Designing a nanobody against lipoprotein LpqH

The surface this nanobody covers on LpqH, a lipoprotein from Mycobacteriaceae, is a stretch of beta strands bordered by loops. It offers exposed phenylalanines, small polar residues able to form hydrogen bonds, and a glutamate and an arginine that lie near each other.

The target sequence: MPPGTAQVTINDHALPETHAVKCVPMGSLTAVTTGDSAVGTNAFVSNESALTAKSVNISNLGGFTGSFADGLQGAAGVTLQGYTYTIRGRAEGFDTDNASLRAVGTFTIKVAC

The starting nanobody: DVQLVESGGGLVQAGGSLRLSCAASGFTFRDSRMYWGRQAPGKGREWVSGINGDGSTTAYASSVKGRFTISRDNAKNTLYLQMNNLKPEDTALYYCVKFGYRYIPIIEPRILIAYWGQGTQVTVSS

The two are predicted to dock like this:
């Protein structure tokens, strides 16, 4: 993928490619952001030992708002090929448009830093 | 300091009714989507019902639709679940649930976390 692009899939629905990408190294952590705080994703990945996902926050994407938090809720994995992260897992949350029982959202976040 | 305190559980015969309550504090209740969840013995947690902040939109699991009614009283900061025509398979620990953001000092933005109460036991005898 070209640097500075992202592709996000929520509940098997691929969203349009976005160039609203921000990758910020913070020691062993990297903050990976797509979109903004109202509509987007924010993830923290660690390379302290093995490459691991620490958190993923999903805001109003594909009708879903929710999170994965390592040790608290959900599950996620991460891989890196070149400068492209693939962050994939399951988040706990809710359907943004109404009170619904869709309390788990799957996600795949591909971000070329 | 979100607090969710469930009450109203008990032992009831099949076909009977119970009304569960959840007293909420530590957040603006009227703005918050609320949920009931449950956990049966030997099973994982499952979602039962949900309601939006003003109560205009509700949702139910197929196993309880038509038998259970979720409601809220925003003046009393209280969530309710009216359970009718109870069945032995409804036996579970019932939880009041809300989502909120939790601050993690190094990581921004804040992370969205589900807050669960301690639960109230419902036991339905045949």
């Amino acid at each position: 993928m070209p640097p500075g692009t992202a592709q996000v899939t929520i509940n098997d629905h691929a969203l349009p490619e976005t160039h609203a990408v921000k990758c910020v190294p913070m020691g062993s952590l990297t903050a990976v952001t797509t979109g903004d705080s109202a509509v987007g994703t924010n993830a923290f990945v660690s390379n302290e030992s093995a490459l691991t996902a620490k958190s993923v926050n999903i805001s109003n994407l594909g009708g879903f708002t929710g999170s994965f938090a390592d040790g608290l809720q959900g599950a996620a994995g991460v891989t890196l090929q070149g400068y492209t992260y693939t962050i994939r897992g399951r988040a706990e949350g809710f359907d943004t448009d109404n009170a619904s029982l869709r309390a788990v959202g799957t996600f795949t976040i591909k971000v070329a830093c | 300091d979100v607090q969710l305190v469930e009450s109203g559980g008990g032992l009831v015969q099949a076909g009977g009714s119970l009304r569960l309550s959840c007293a909420a504090s530590g957040f603006t209740f009227r703005d918050s989507r609320m949920y009931w969840g449950r956990q049966a013995p030997g099973k994982g947690r499952e979602w039962v019902s949900g309601i939006n902040g003003d109560g205009s939109t509700t949702a139910y699991a197929s196993s309880v639709k038509g038998r259970f009614t979720i409601s809220r009283d925003n003046a009393k900061n209280t969530l309710y679940l009216q359970m009718n025509n109870l069945k032995p398979e409804d036996t579970a620990l019932y939880y009041c649930v809300k989502f909120g953001y939790r601050y993690i000092p190094i990581i921004e933005p804040r992370i969205l976390i589900a807050y669960w109460g301690q639960g109230t036991q419902v036991t339905v005898s045949s």

Nothing here is measured in a laboratory: structures and outcomes alike are computational predictions. Residues are numbered sequentially along each chain, without an antibody scheme.

At the start, the binder's long third loop, CDR3, supplies most of the interface, using hydrophobic side chains and backbone hydrogen bonds. CDR1, CDR2 and the framework meet the target between Phe94 and Ala103. Each variant is compared with the parent, meaning the best design so far.

Q: In CDR3, Phe99 lies against the target's Glu92, Gly93 and Phe94, Pro109 rests on its Asn42, and the backbone of Arg110 hydrogen-bonds to its Asn57. What does F99L/P109S/R110T do?

A: The variant ranks far lower, and the parent stays. It cannot be placed reliably on the target, so its contacts are unknown. Losing an aromatic face and a stiffening proline may both matter, but no replacement can be singled out.

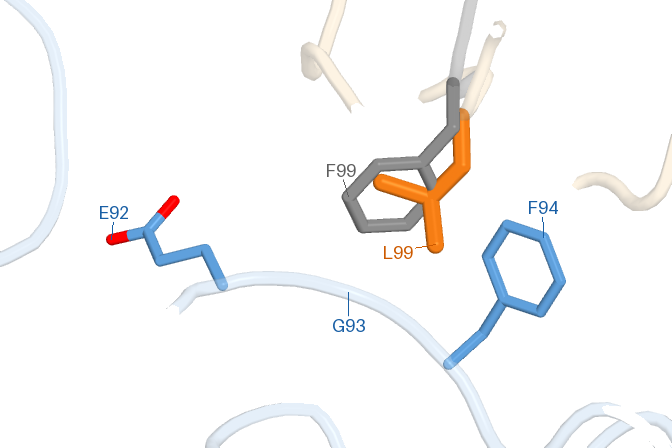
F99L, with the variant laid onto the parent's pose, shows the old side chain in gray, the new in orange, and target Glu92, Gly93 and Phe94 in blue. Here and below, any dashes link polar atoms that lie close in one sampled model; the description keeps to bonds found in a majority of the models.

Q: The binder's Glu108 makes a backbone hydrogen bond to target Asn42, which Pro109 also touches, while Ile113 meets target Gln73. How does E108P/P109F/I113L fare?

A: It ranks higher and becomes the parent. Pro108 and Phe109 both lie against target Phe44, Phe109 keeps the contact with Asn42, and Leu113 reaches target Leu72 as well as Gln73. Binder Ile104 also gains Leu72, although Ala59 and Ile111 let go of target Ser100 and Ser67, respectively. Covering exposed hydrophobic side chains is a likely benefit, with the credit going to the set as a whole.

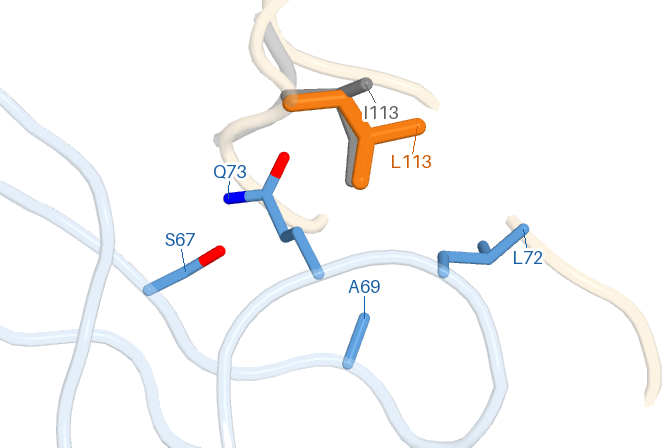
I113L is shown with target Ser67, Ala69, Leu72 and Gln73.

Q: Ala114 in CDR3 holds target Gln73 through its backbone. What follows from A114E?

A: This replacement ranks higher and is carried forward. Glu114 keeps the backbone bond and forms a salt bridge with target Arg102, which plausibly outweighs the like charge of target Glu92 nearby. CDR1 shifts too: Arg33 and Tyr35 engage target Ala99 and Tyr35 gains Ser100, while contacts with target Thr96, Leu101 and Ala103 are lost from CDR1 and the framework.

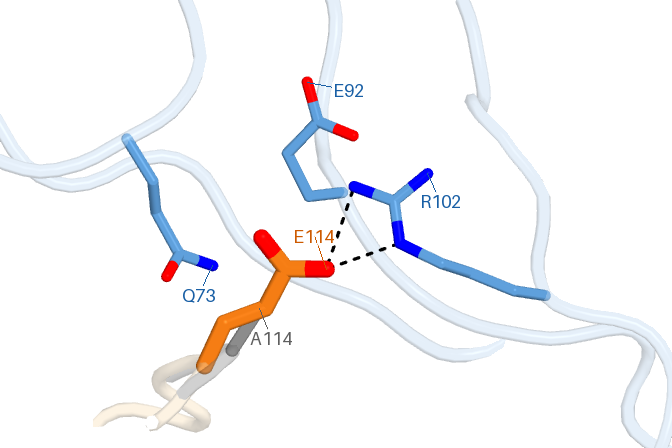
A114E is shown with target Gln73, Glu92 and Arg102.

Q: The side chain of Leu112 in CDR3 sits over target Thr65 and Gly66, and its backbone bonds to target Asn57, Ser67 and Gln73. Where does L112S land?

A: Far lower than the parent, with no dependable pose. Serine has the same backbone groups, so the leucine side chain probably seats this segment where those hydrogen bonds can form.

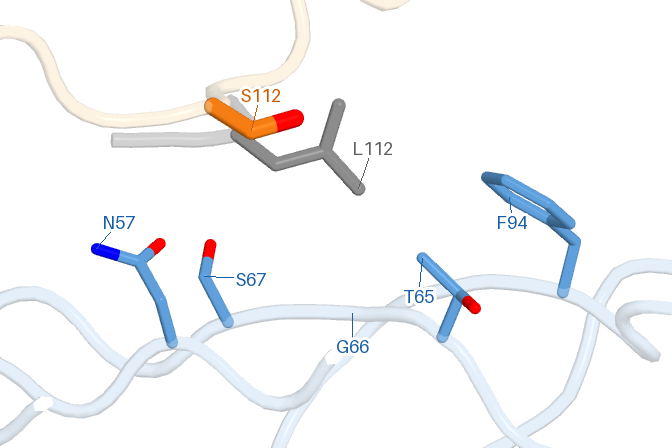
L112S appears among target Asn57, Thr65, Gly66, Ser67 and Phe94.

Q: Asn52 in CDR2 has a backbone hydrogen bond with target Ser100. What happens with N52F?

A: The variant ranks lower and is set aside. The new ring touches target Asn98 and Ala99, but CDR1 rearranges: Arg33 leaves Ala99 for the target backbone at Asp95 and Thr96, and Tyr35 trades Ala99 and Ser100 for Leu101. The ring seems to gain its contacts by displacing its neighbors.

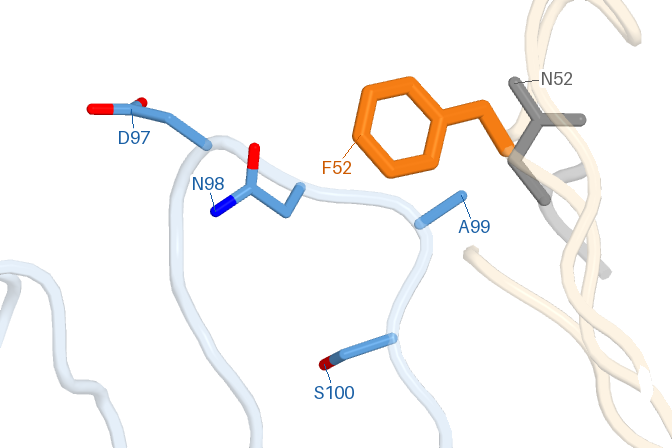
N52F is drawn beside target Asp97, Asn98, Ala99 and Ser100.

Q: Tyr35 in CDR1 bonds to the backbone of target Ala99 and leans on Ser100 and Arg102, whereas Ile106 in CDR3 only grazes target Leu29. What about Y35L/I106F?

A: The pair ranks lower. Leu35 touches target Leu101 and Arg102 but cannot make tyrosine's hydrogen bond, and Phe106 remains at the fringe. Binder Thr57 also loses its backbone bond to target Ser100, and Phe99 its contact with target Glu92. The lost hydrogen bonds may explain the drop, though either replacement could contribute.

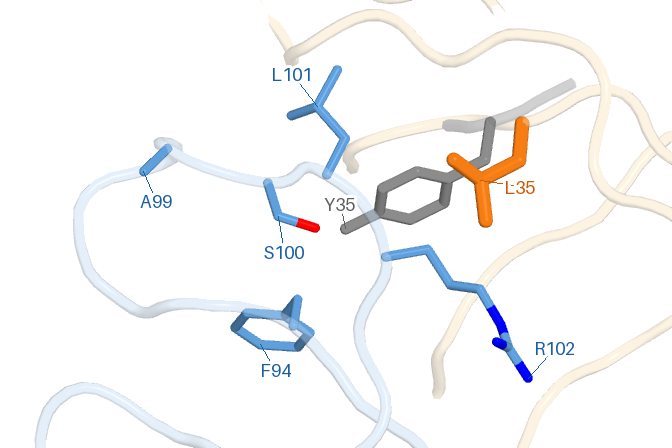
Y35L is shown with target Phe94 and Ala99 through Arg102.

Q: In CDR3, Arg110 bonds through its backbone to target Asn57, and Leu113 lies against target Leu72 and Gln73. How does R110K/L113D compare?

A: It ranks far lower, and no trustworthy complex emerges. Lysine preserves the positive charge, whereas aspartate brings a charge to a spot beside a target leucine. That makes L113D the likelier cause, although this variant does not isolate it.

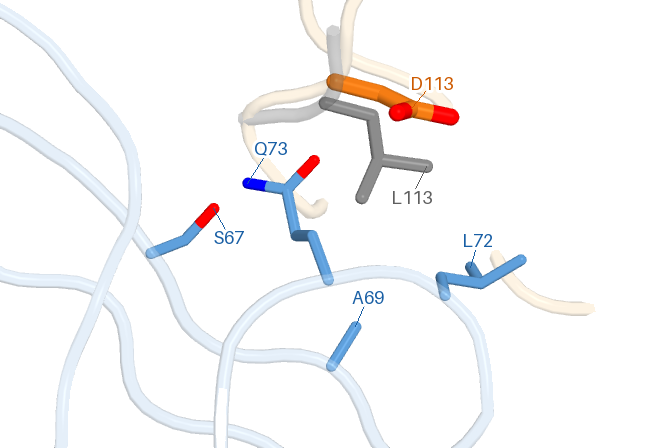
L113D is drawn near target Ser67, Ala69, Leu72 and Gln73.

Q: The parent's Tyr35 still bonds to target Ala99 and touches Ser100 and Arg102. What is the effect of Y35R?

A: The ranking is far lower. Arg35 only brushes target Phe94, Ser100, Leu101 and Arg102, and binder Phe99 loses contact with Arg102. With binder Arg33 and target Arg102 both nearby, there may be too much positive charge for the new arginine to settle.

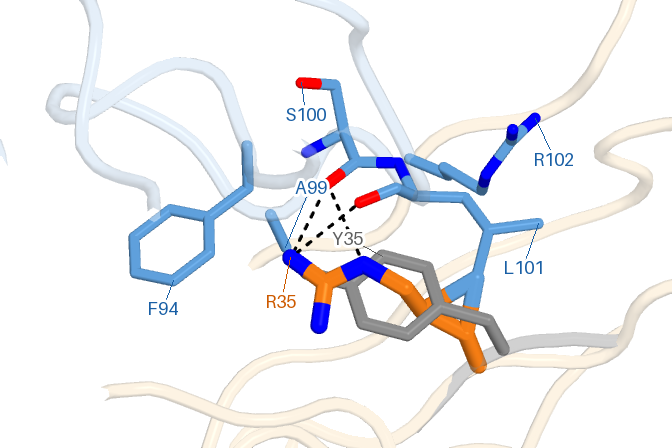
Y35R appears with target Phe94 and Ala99 through Arg102.

Q: Along CDR3, Ile107 covers target Leu29 and Phe44, Pro108 covers target Met26 and Phe44, and Leu113 meets target Leu72 and Gln73. What comes of I107L/P108G/L113V?

A: This variant ranks far lower, with its position on the target unresolved. Glycine probably loosens the loop while the other replacements reshape its hydrophobic surface, but their shares cannot be separated.

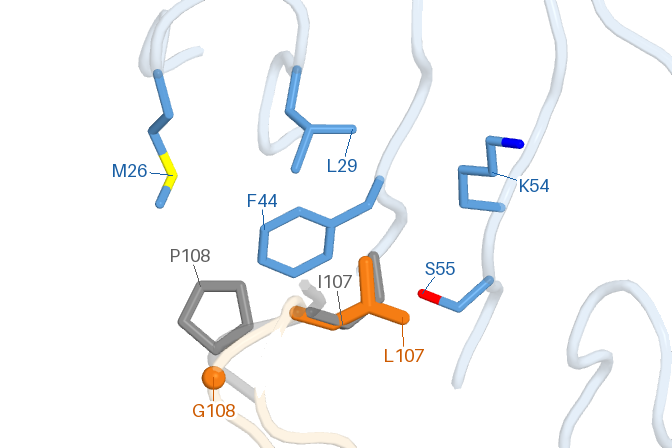
I107L and P108G are shown with target Met26, Leu29, Phe44, Lys54 and Ser55.

Q: Phe109 in CDR3 rests against target Asn42 and Phe44. How does F109N rank?

A: About level, so the parent keeps Phe109. Asn109 still touches Phe44 and adds a hydrogen bond to Asn42. At this partly polar spot, a hydrogen bond can apparently make up for a smaller contact surface.

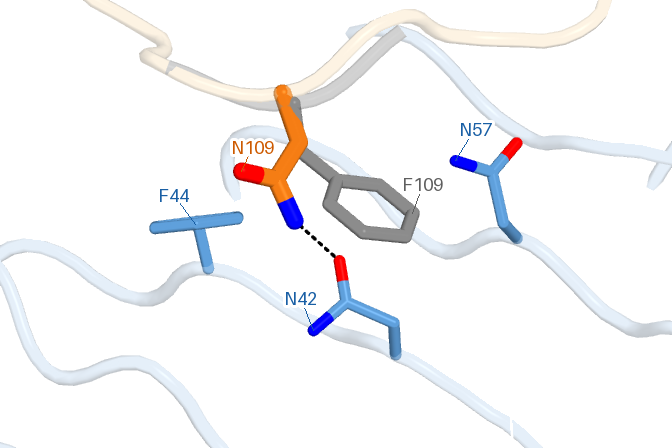
F109N is drawn with target Asn42, Phe44 and Asn57.

Q: In CDR1, Arg33 lies against target Phe94 and Ala99, and Tyr35 engages target Ala99, Ser100 and Arg102. What does R33I/Y35R do?

A: Together they rank higher, giving a new parent. Ile33 keeps the contacts with Phe94 and Ala99. Arg35 now forms a salt bridge with target Glu92, bonds to the backbone of Gly93 and lies against Arg102 despite their like charges. Binder Thr57 gains a hydrogen bond to target Asn98, while it and Asn52 lose backbone bonds to target Ser100, and Trp47 leaves target Leu101.

Y35R alone ranks far lower on the same parent, so its effect depends on position 33. Removing the neighboring positive charge plausibly lets Arg35 reach Glu92. How R33I would fare alone is unknown.

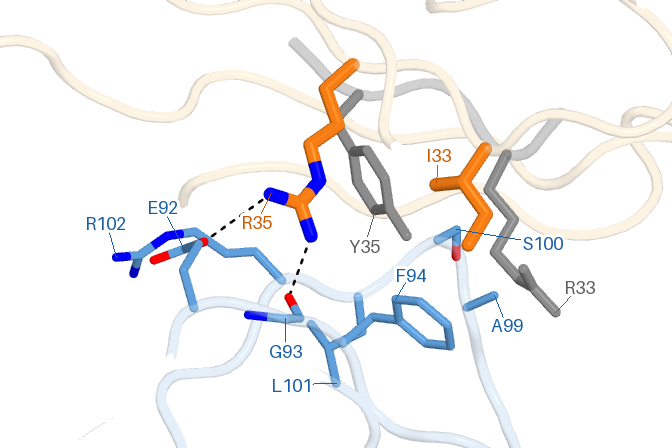
R33I and Y35R are shown with target Glu92 through Phe94 and Ala99 through Arg102.

Q: The binder's Leu113 sits against target Leu72 and Gln73. What happens with L113E?

A: It ranks far lower and yields no reliable pose. The loss belongs to this position alone, and it suggests that a carboxylate is costly where leucine supplies nonpolar contact.

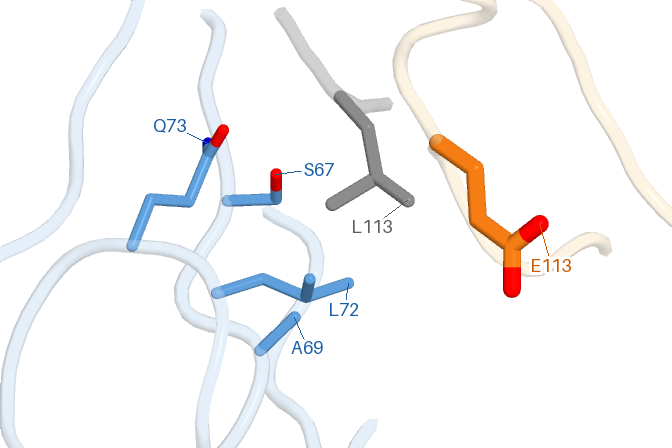
L113E appears beside target Ser67, Ala69, Leu72 and Gln73.

Q: Ser32 in CDR1 has no lasting contact with the target, and Ile111 in CDR3 touches target Ser55. Where does S32Y/I111V land?

A: Higher than the parent, and both replacements are kept. Tyr32 has no consistent target partner either, and Val111 merely skims target Ser55, Asn57 and Ser67 through Ala69. The contacts do not explain the gain.

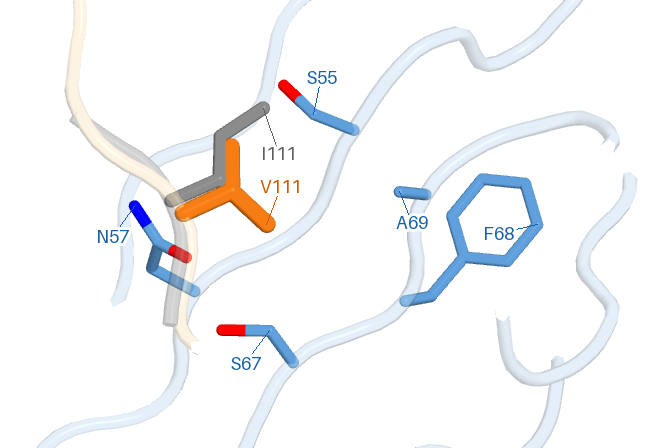
I111V is drawn with target Ser55, Asn57, Ser67, Phe68 and Ala69.

Q: In this parent, Ile33 meets target Phe94 and Ala99, and Leu113 meets target Gln73. How does I33F/L113M fare?

A: The variant ranks far lower, and its placement is too uncertain to read. Phenylalanine may crowd the space beside Phe94, or flexible methionine may fill leucine's place poorly.

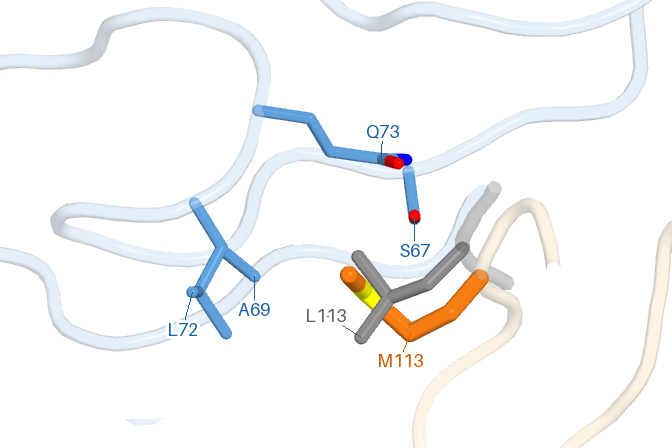
L113M is shown near target Ser67, Ala69, Leu72 and Gln73.

Q: With binder Leu113 still resting on target Gln73, what follows from L113T?

A: It ranks far lower, even though Thr113 still touches Gln73. Elsewhere, binder Ile107 loses target Leu29, Ile104 gains target Leu72, and backbone bonding to target Ser100 passes from Thr58 to Asn52 and Thr57. A shorter, more polar side chain may change how the whole binder sits.

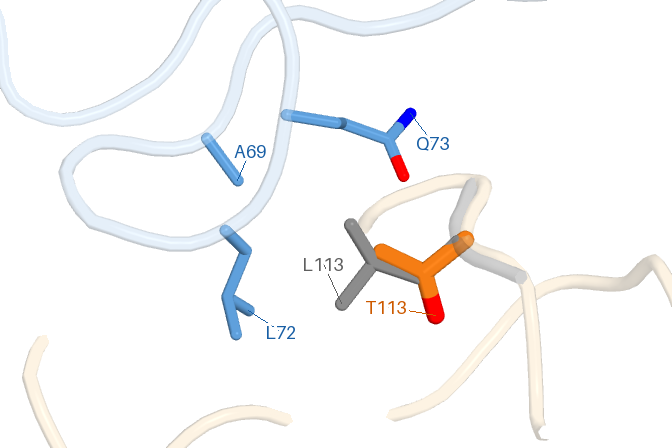
L113T appears with target Ala69, Leu72 and Gln73.

Q: In CDR3, Tyr101 lightly brushes target Ser59 and Thr65, while Ile107 spans target Leu29, Phe44 and Lys54. What about Y101E/I107L?

A: This pair ranks lower. Glu101 finds no stable partner, and Leu107 retains only Lys54. Binder Phe109 moves from target Asn42 to Ser55, and the CDR2 bonds to target Ser100 rearrange. Isoleucine's branching may suit the hydrophobic patch better, though Y101E could share the blame.

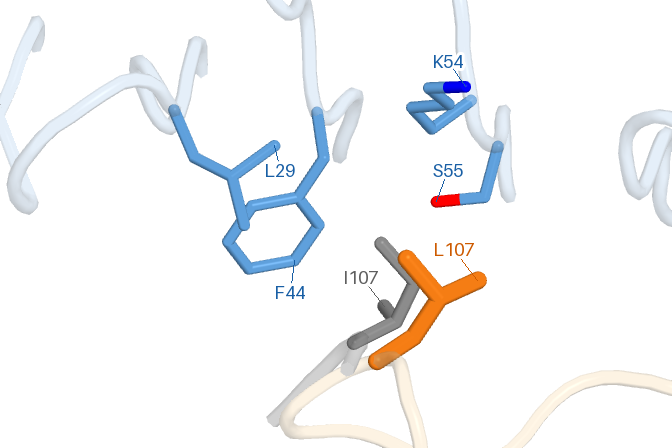
I107L is drawn among target Leu29, Phe44, Lys54 and Ser55.

Q: Thr57 in CDR2 hydrogen-bonds to target Asn98 and Ser100. In CDR3, Tyr101 grazes target Ser59 and Thr65, and Phe109 covers target Asn42 and Phe44. What comes of T57L/Y101K/F109R?

A: It ranks far lower, without a credible pose. Leucine lacks threonine's hydroxyl, and the other replacements trade aromatic rings for positive charges. Any of these changes could be responsible.

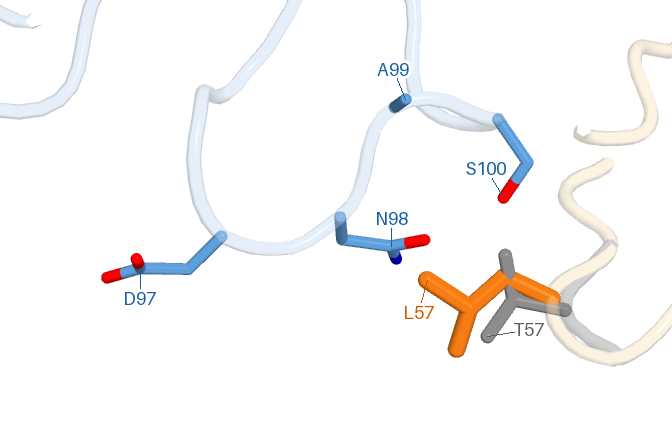
T57L, with the variant laid onto the parent's pose, is shown beside target Asp97, Asn98, Ala99 and Ser100.

Q: The binder's Phe99 lies across target Glu92, Gly93 and Phe94. How does F99W compare?

A: Tryptophan ranks far lower. It keeps Glu92 and Gly93 but loses Phe94, and the salt bridge from binder Arg35 to Glu92 disappears. Binder Thr58 and Leu112 also lose target Ser100 and Thr65, respectively. The larger ring probably pries apart a closely fitted region.

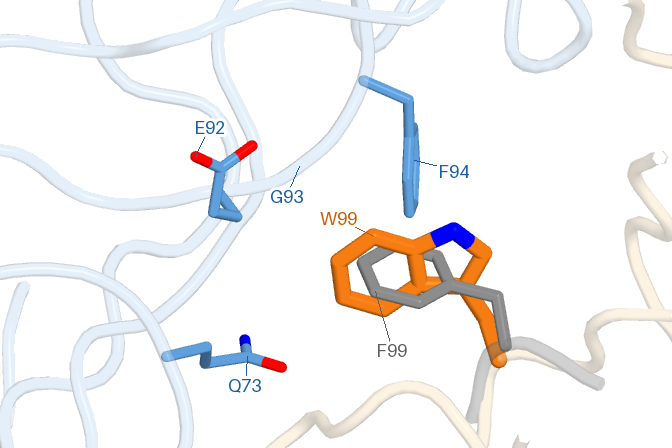
F99W appears with target Gln73, Glu92, Gly93 and Phe94.

Q: Gly50 in CDR2 makes only glancing contact with target Ser100. What does G50L do?

A: The variant ranks far lower. Leu50 reaches target Leu101, but binder Thr57 and Thr58 lose their hydrogen bonds to Ser100, and Ile33 loses target Ala99. Having no side chain, glycine seems to leave room for this target loop to approach.

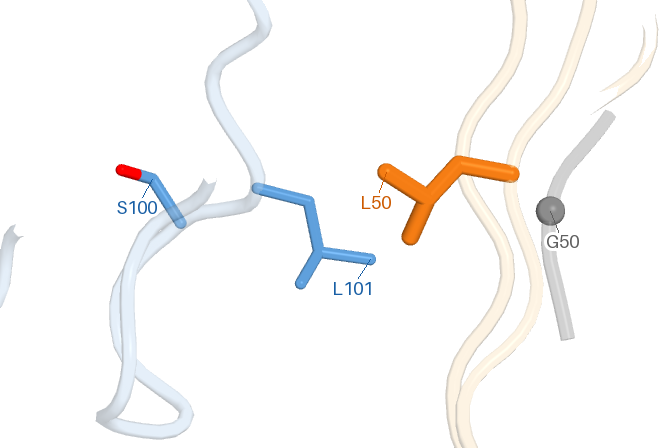
G50L is drawn beside target Ser100 and Leu101.

The best design overall carries S32Y/R33I/Y35R/E108P/P109F/I111V/I113L/A114E. It ranks far higher than the start, and its interface is predicted with confidence.

Its sequence: DVQLVESGGGLVQAGGSLRLSCAASGFTFRDYIMRWGRQAPGKGREWVSGINGDGSTTAYASSVKGRFTISRDNAKNTLYLQMNNLKPEDTALYYCVKFGYRYIPIIPFRVLLEYWGQGTQVTVSS

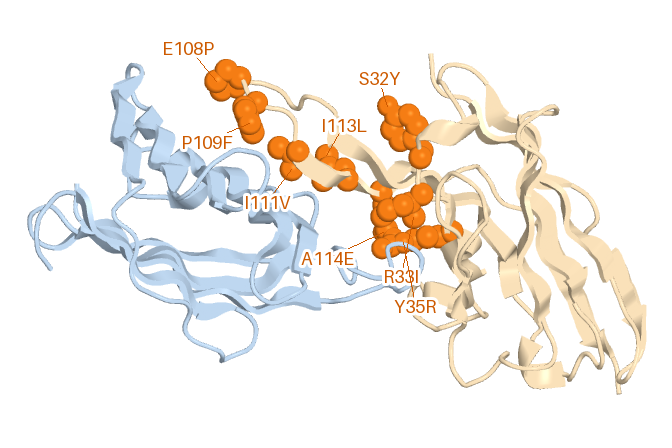
The whole final complex shows the target in pale blue and the binder in pale orange, with side chains that differ from the start as orange spheres.

Against LpqH, the predictions favor a CDR3 whose backbone bonds to target Asn57, Ser67 and Gln73 while nonpolar side chains hold it in place. Binder Leu112 and Leu113 are central: serine at 112, or glutamate or threonine at 113, is enough to send a design far lower. Binder Ile107 and Pro108 cover the target patch of Met26, Leu29 and Phe44, and position 109 accepts either phenylalanine or asparagine.

Around target Phe94, the favored binder residues are Phe99 and Ile33, with Arg35 pairing with target Glu92 when isoleucine replaces the arginine at 33. Glutamate is favored over alanine at binder position 114, although its salt bridge to target Arg102 is not evident in the final complex. The target loop from Asn98 to Leu101 appears to want room and hydrogen bonds, which binder Gly50, Thr57 and Thr58 supply. On the binder, the predictions argue against added bulk at 50, 52 and 99, polar side chains at 112 and 113, and arginines at both 33 and 35.